# Fitting a minibinder to a helix-turn-helix protein

How can a small helical protein cover a surface where oily side chains lie among charged ones? Burying hydrocarbon is usually favorable, but polar groups that lose their water need new partners. Our target poses this problem: it is a SarA/SarZ/Rot-like helix-turn-helix domain-containing transcriptional regulator from Polynucleobacter.

Target sequence: MDKYFRYLAVLDKSNKKFNLSNDERLILDVVATAIHNGKVIYVKDIIKLNHIASQATLHKALSNLIDKNLLAYKADKADGRLKEVHLTKLAEKRYEELSEAIENAVKK

Starting 64-residue binder: SKSIEEIVEEAKREFEDVLEKARSGELSPEEVLERAAEVLRKAGNPKSLKFKFVAIMEEVASQQ

Predicted starting complex, target first:
Amino acid sequence: MDKYFRYLAVLDKSNKKFNLSNDERLILDVVATAIHNGKVIYVKDIIKLNHIASQATLHKALSNLIDKNLLAYKADKADGRLKEVHLTKLAEKRYEELSEAIENAVKK
Amino acid sequence: SKSIEEIVEEAKREFEDVLEKARSGELSPEEVLERAAEVLRKAGNPKSLKFKFVAIMEEVASQQ
């Protein structure tokens, strides 16, 4: 448990730094996973995640992530009516830091 | 000797195994962390897997 608590301390500090709610954190993880699987993810895909929260709650969480500069909208090149959801450089930096923390926690 | 492609494919299969066992509770949070670190180290920290394992660790943390 010492290794897990070392990692958890880093994770909790990161989530507090960005004032991330649980729903915001889960949405961010869904977007990050989709993009690094080579997939485009849209606002409509995120608001359908009914196992996470209601559509109203998902819309609010997504809006908060945009306001925090962790996600950004982009008009789809093939269909301009669709809004793509992308990670910002700030969000990518968060994931790189947390990935490094995984390795660091087990080394010590 | 394994090719880079074989190493990455093995790491992807190991990711799915870790995810399944994390969700079922078969692995403790510390075991998930240790598996994540080892899979990432063996695969050379490919960006696609780094973010996936961060997501697993957040899922594990949220289950507490």

All structures and effects on binding here are computed predictions rather than measurements.

The binder initially meets the target with its second and third helices. Each trial mutates the best binder so far, called the template, so replaced residues are always the binder's.

## Trial 1

Q: Should I worry about aspartate in place of Glu34, tryptophan in place of Phe51, arginine in place of Met57 and methionine in place of Glu58?

A: Yes, predicted binding is far worse, and no reliable pose emerges. In the template, Met57 lies against target Tyr4, Tyr7 and Ile102, while Glu58 pairs with target Arg25 and Arg94. Burying a charge or losing salt bridges could hurt, but the mutations cannot be judged separately.

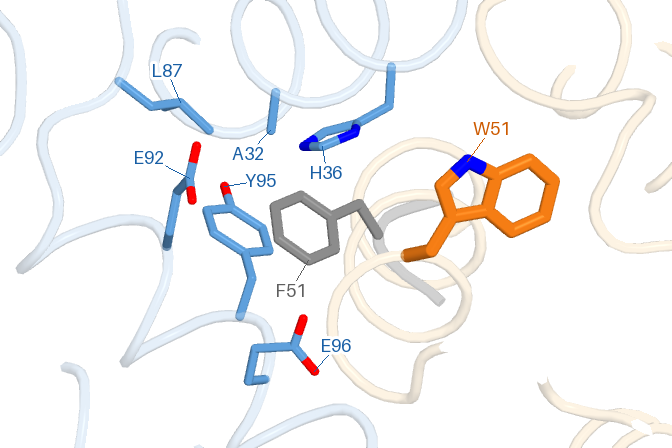
Tryptophan in place of Phe51, overlaid on the template's pose near target His36 and Tyr95, with the old side chain gray, the new orange and target residues blue. Only one of the repeated predictions is pictured each time, with dashes for its possible hydrogen bonds; the description keeps to bonds found in a majority of the models.

## Trial 2

Q: Are threonine in place of both Ser48 and Phe51, valine in place of Ala55 and serine in place of Glu58 bad news?

A: No, they are good news for predicted binding, and this becomes the template. Along the third helix, Thr48 meets target Asn37, Thr51 hydrogen-bonds to target His36, and Val55 keeps the contact with target Asp29. Ser58 gives up salt bridges but removes a negative charge near that aspartate. Any of these might help.

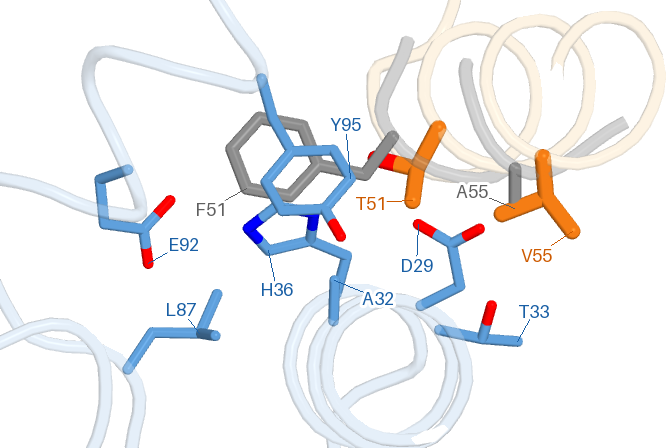
Threonine in place of Phe51 and valine in place of Ala55, near target Asp29, Ala32 and His36.

## Trial 3

Q: Do aspartate in place of Pro29, arginine in place of Lys47, alanine in place of Val55 and leucine in place of Ala61 push affinity up or down?

A: Far down, by prediction, with no dependable pose. The mutations may disturb Pro29's contact with target Tyr4 or Lys47's salt bridge to target Glu92, or crowd the target's first helix.

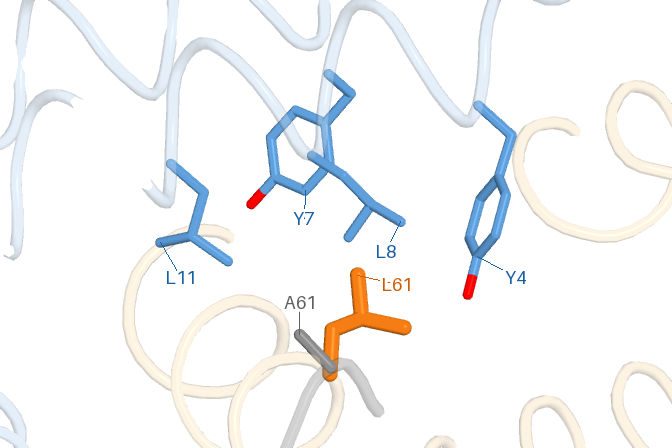
Leucine in place of Ala61, near target Tyr4, Leu8 and Leu11.

## Trial 4

Q: Does phenylalanine in place of Ala61 reduce affinity?

A: Yes, predicted affinity falls sharply. Alanine only grazes target Tyr4, Leu8 and Leu11. The ring presses on target Tyr4, Tyr7 and Leu8, while binder Glu30 loses its hydrogen bond to Tyr4's backbone. Bulk here probably shifts the partners out of alignment.

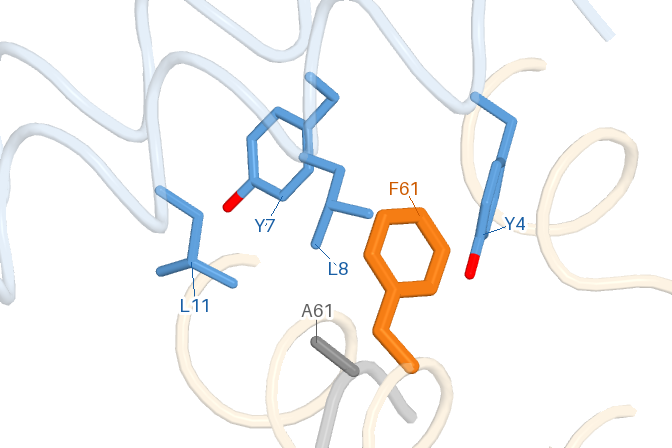
Phenylalanine in place of Ala61, near target Tyr4, Tyr7 and Leu8.

## Trial 5

Q: With methionine in place of Lys12, should the design bind worse than the template?

A: No, it is expected to bind better, and it becomes the template. This first-helix position loses its hydrogen bond to target Asn37 and makes no lasting contact. Binder Thr48, however, gains a hydrogen bond to the backbone of target His36, so the benefit may be indirect.

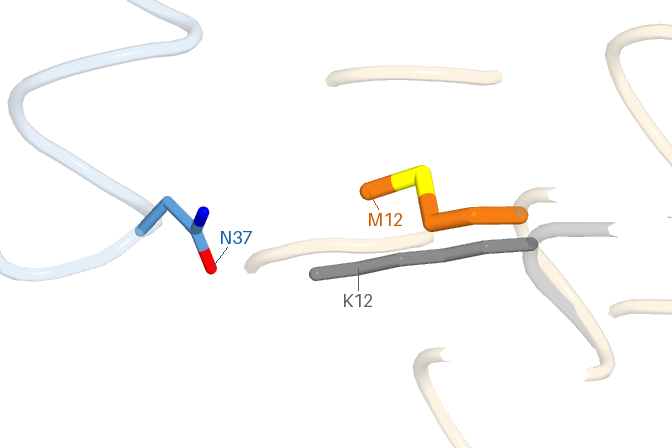
Methionine in place of Lys12, near target Asn37.

## Trial 6

Q: Is binding preserved with alanine in place of Val54?

A: No, predicted binding is reduced. Valine, midway along the third helix, nestles against target Tyr95, Leu98 and Ser99. Alanine hardly reaches them, probably leaving this largely hydrophobic patch underfilled.

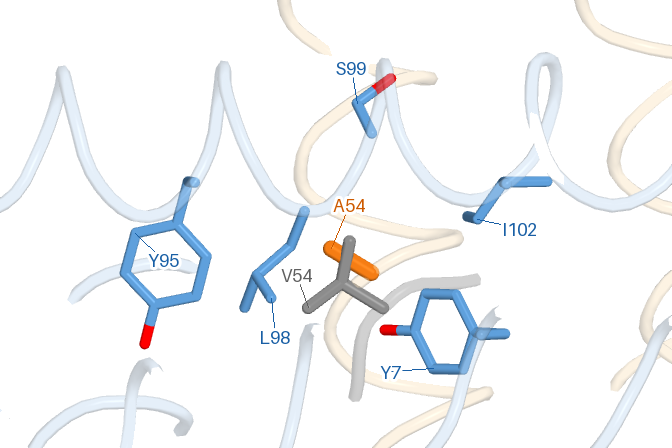
Alanine in place of Val54, near target Tyr95, Leu98 and Ser99.

## Trial 7

Q: Should I worry about isoleucine in place of Val39, phenylalanine in place of Thr51, alanine in place of Val55 and glutamate in place of Ser58?

A: Yes, binding is predicted to worsen greatly. Ile39 makes no lasting target contact, and the rest restore starting residues. Phe51 loses the hydrogen bond to target His36, while Glu58 pairs with target Arg94 but puts like charge beside target Asp29. Either change could contribute.

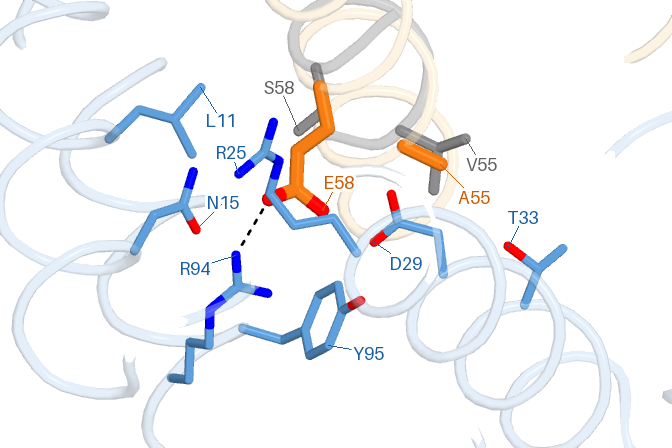
Glutamate in place of Ser58 and alanine in place of Val55, near target Arg25, Asp29 and Arg94.

## Trial 8

Q: Are leucine in place of Glu34, valine in place of Phe53, histidine in place of Val55 and isoleucine in place of Met57 bad news?

A: Yes, very bad for predicted binding, and the pose is uncertain. Leucine cannot keep Glu34's salt bridge to target Lys3, and valine may fall short of target Ile102, which Phe53 reaches.

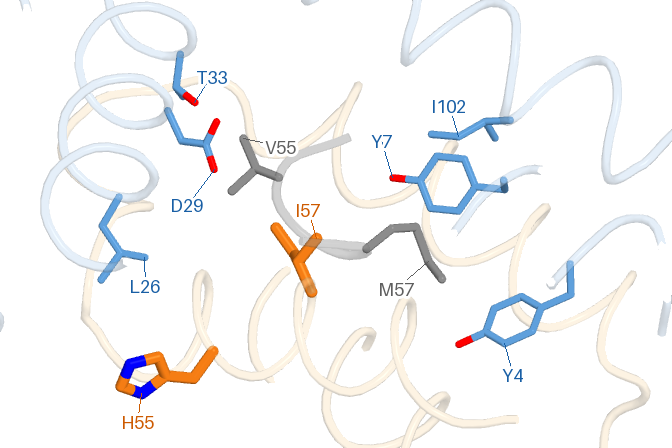
Isoleucine in place of Met57 and histidine in place of Val55, near target Tyr4, Tyr7 and Asp29.

## Trial 9

Q: Does valine in place of Glu30 move affinity up or down?

A: Neither, the prediction suggests, so the template stays. Both second-helix residues touch target Met1. Valine loses the hydrogen bond to target Tyr4's backbone, which therefore seems dispensable.

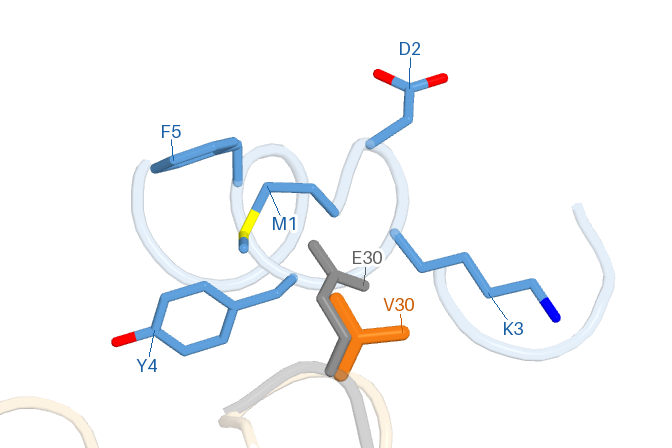
Valine in place of Glu30, near target Met1 and Tyr4.

## Trial 10

Q: Does leucine in place of Lys52 lower affinity?

A: Yes, computed affinity drops steeply. Lysine has no steady target partner in the template, whereas leucine touches target Thr33. Meanwhile, binder Thr48 leaves target Asn37 and binder Phe53 leaves target Ile102, suggesting that the third helix settles less favorably.

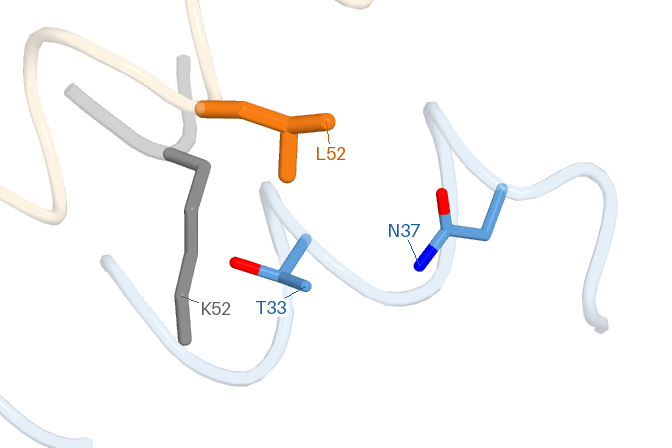
Leucine in place of Lys52, near target Thr33 and Asn37.

## Trial 11

Q: With alanine in place of Ser62, should the design bind worse?

A: No, predicted binding is about the same, and the template stays. Near the binder's end, either residue only brushes target Asn22 and Arg25, so the hydroxyl appears to add little.

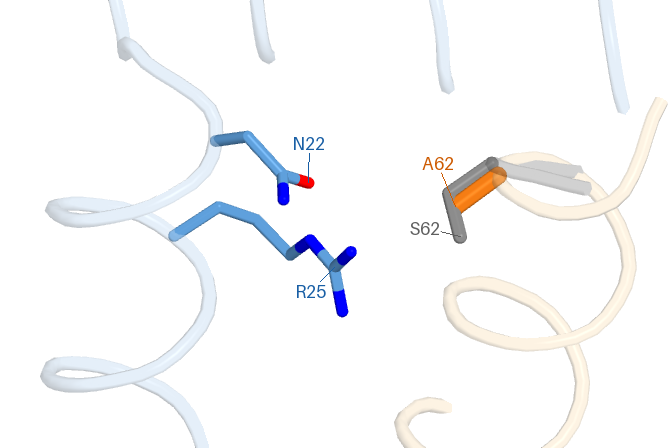
Alanine in place of Ser62, near target Asn22 and Arg25.

## Trial 12

Q: Is binding preserved with methionine in place of Val54, tryptophan in place of Ser58, glutamine in place of Glu59 and lysine in place of Ala61?

A: No, modelled binding is greatly reduced, without a trustworthy pose. Val54 sits against target Tyr95, Ser58 against target Arg25, and Ala61 near target Leu8. Enlarging them together may overcrowd this face.

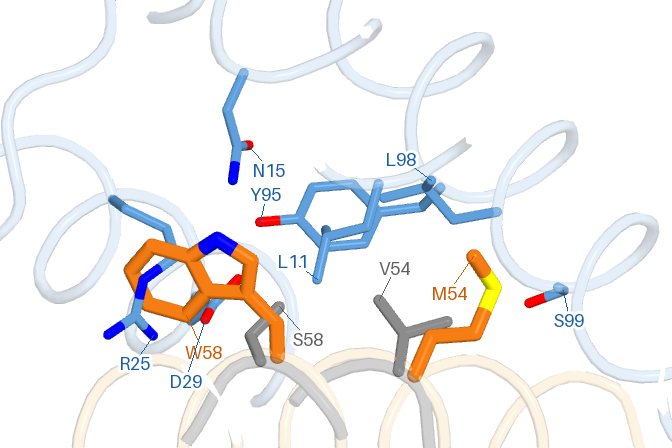
Methionine in place of Val54 and tryptophan in place of Ser58, overlaid on the template's pose near target Arg25 and Tyr95.

## Trial 13

Q: Should aspartate in place of Glu30, alanine in place of Glu34, methionine in place of Val54 and glycine in place of Met57 worry me?

A: Yes, predicted binding is far worse, and the binder cannot be placed reliably. Alanine cannot form a salt bridge with target Lys3. Glycine removes the side chain covering target Tyr4 and Tyr7, and may also loosen the helix.

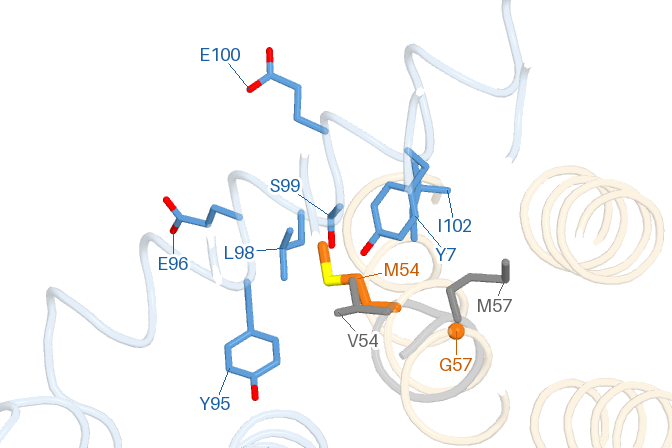
Methionine in place of Val54 and glycine in place of Met57, overlaid on the template's pose near target Tyr7 and Leu98.

## Trial 14

Q: Are isoleucine in place of Thr51 and alanine in place of each of Phe53, Val54 and Val55 bad news?

A: Yes, predicted binding is worse. Ile51 adds contact with target Tyr95 but cannot hydrogen-bond to target His36. Ala53 scarcely reaches target Ile102, Ala54 loses target Ser99, and Ala55 still touches target Asp29. Thinner packing and the missing bond may both matter.

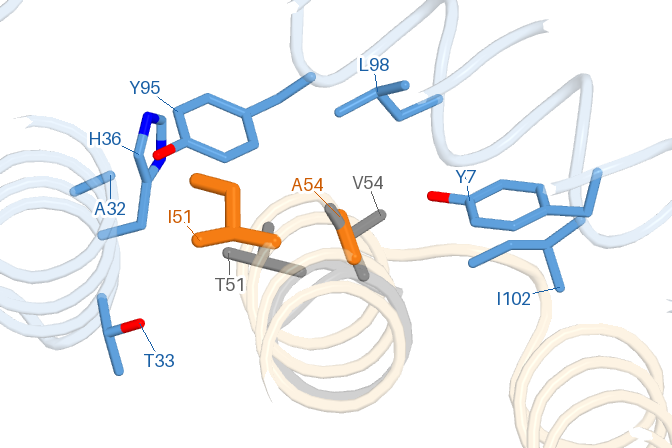
Isoleucine in place of Thr51 and alanine in place of Val54, near target His36 and Tyr95.

## Trial 15

Q: Does isoleucine in place of Val8 push affinity up or down?

A: Predicted affinity seems unmoved, so the template stays. Neither side chain steadily touches the target from this first-helix position, which fits the indifference to an extra carbon.

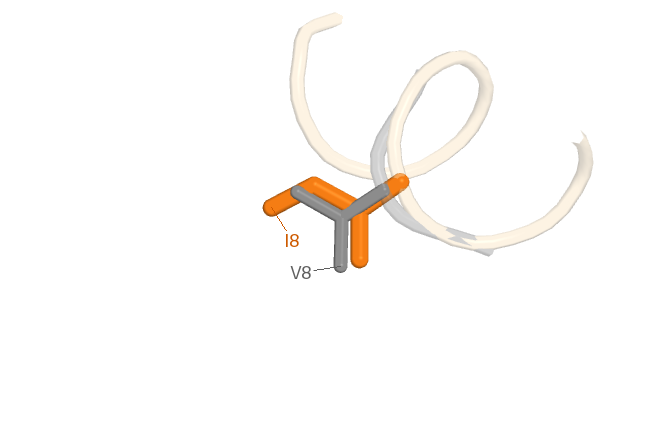
Isoleucine in place of Val8, with no target residue near enough to draw.

## Trial 16

Q: Do glutamine in place of Glu34, glutamate in place of Thr48, histidine in place of Thr51 and tryptophan in place of Val54 reduce affinity?

A: Yes, expected affinity falls greatly, leaving no convincing pose. The template's threonines hydrogen-bond to target His36, and Val54 fits against target Tyr95. Larger replacements may disrupt that fit, while glutamine removes the charge that pairs with target Lys3.

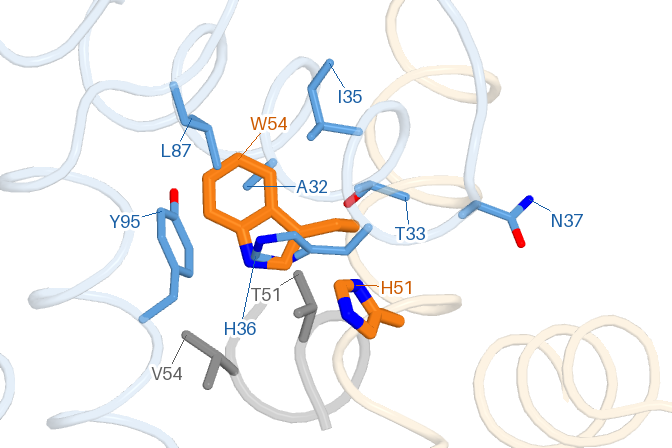
Tryptophan in place of Val54 and histidine in place of Thr51, overlaid on the template's pose near target His36 and Tyr95.

## Trial 17

Q: With threonine in place of Ser58, should binding be weaker than the template's?

A: Yes, it is predicted to be far weaker. Serine rests against target Arg25, whereas threonine only skims target Tyr7, Leu11, Arg25 and Asp29. Its branch may fit awkwardly, though the contacts do not fully explain so large a loss.

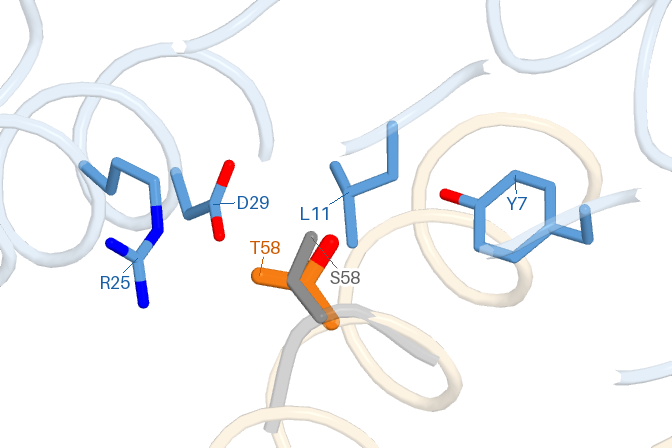
Threonine in place of Ser58, near target Leu11, Arg25 and Asp29.

## Trial 18

Q: Does binding hold up with serine in place of Pro29?

A: No, computed binding is much weaker. Both residues touch target Tyr4, but binder Glu34 loses its salt bridge to target Lys3, even as binder Lys50 gains one to target Glu103. Proline's rigid ring may help position the second helix.

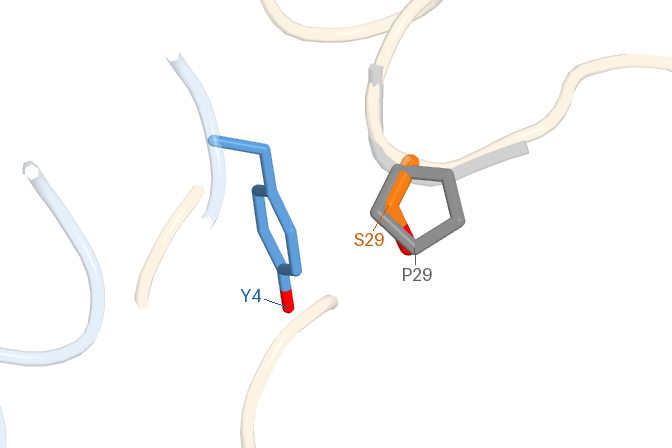
Serine in place of Pro29, near target Tyr4.

## Trial 19

Q: Should I worry about tyrosine in place of both Pro29 and Val54, isoleucine in place of Phe53 and phenylalanine in place of Val55?

A: Yes, binding is predicted to be far worse, with no credible pose. Aromatic rings replace compact residues that meet target Tyr4, Tyr95 and Asp29. Crowding is plausible, though no single mutation can be blamed.

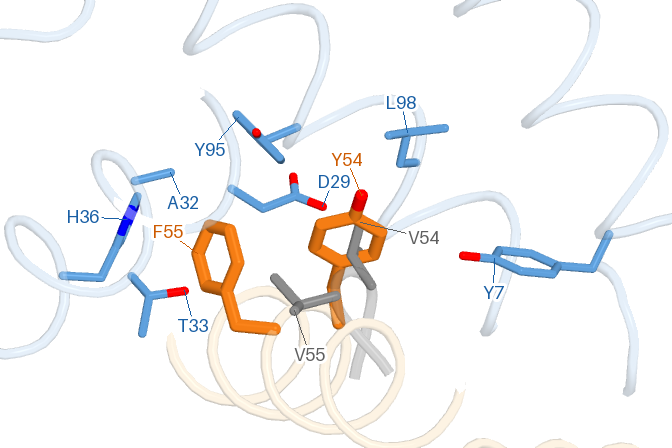
Tyrosine in place of Val54 and phenylalanine in place of Val55, near target Asp29 and Tyr95.

## What this target wants

The best design comes from trial 5 and is predicted to bind far better than the start. It carries Met12, Thr48, Thr51, Val55 and Ser58.

Final sequence: SKSIEEIVEEAMREFEDVLEKARSGELSPEEVLERAAEVLRKAGNPKTLKTKFVVIMSEVASQQ

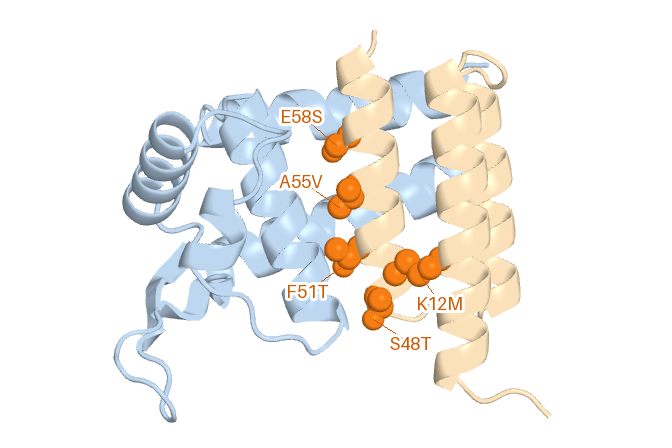
The final complex, with the target pale blue, the binder pale orange and side chains that differ from the start as orange spheres.

The predictions favor compact side chains along the binder's third helix: threonines at 48 and 51 to hydrogen-bond with target His36, valine at 54 against target Tyr95 and Leu98, valine at 55 beside target Asp29, serine at 58 against target Arg25, and alanine at 61. Single mutations support the choices at 54, 58 and 61, while the others are tested only in groups.

Around these, the favored design sets Pro29 and hydrophobic Met57 against target Tyr4, and Phe53 against target Ile102. Glu34 and Lys47 pair with target Lys3 and Glu92, respectively. Of these binder residues, only Pro29 is tested alone.

The predictions also prefer methionine to lysine at 12, and lysine to leucine at 52. They disfavor serine at 29, alanine at 54, threonine at 58, phenylalanine at 61, and several bulky replacements at once on the contact face.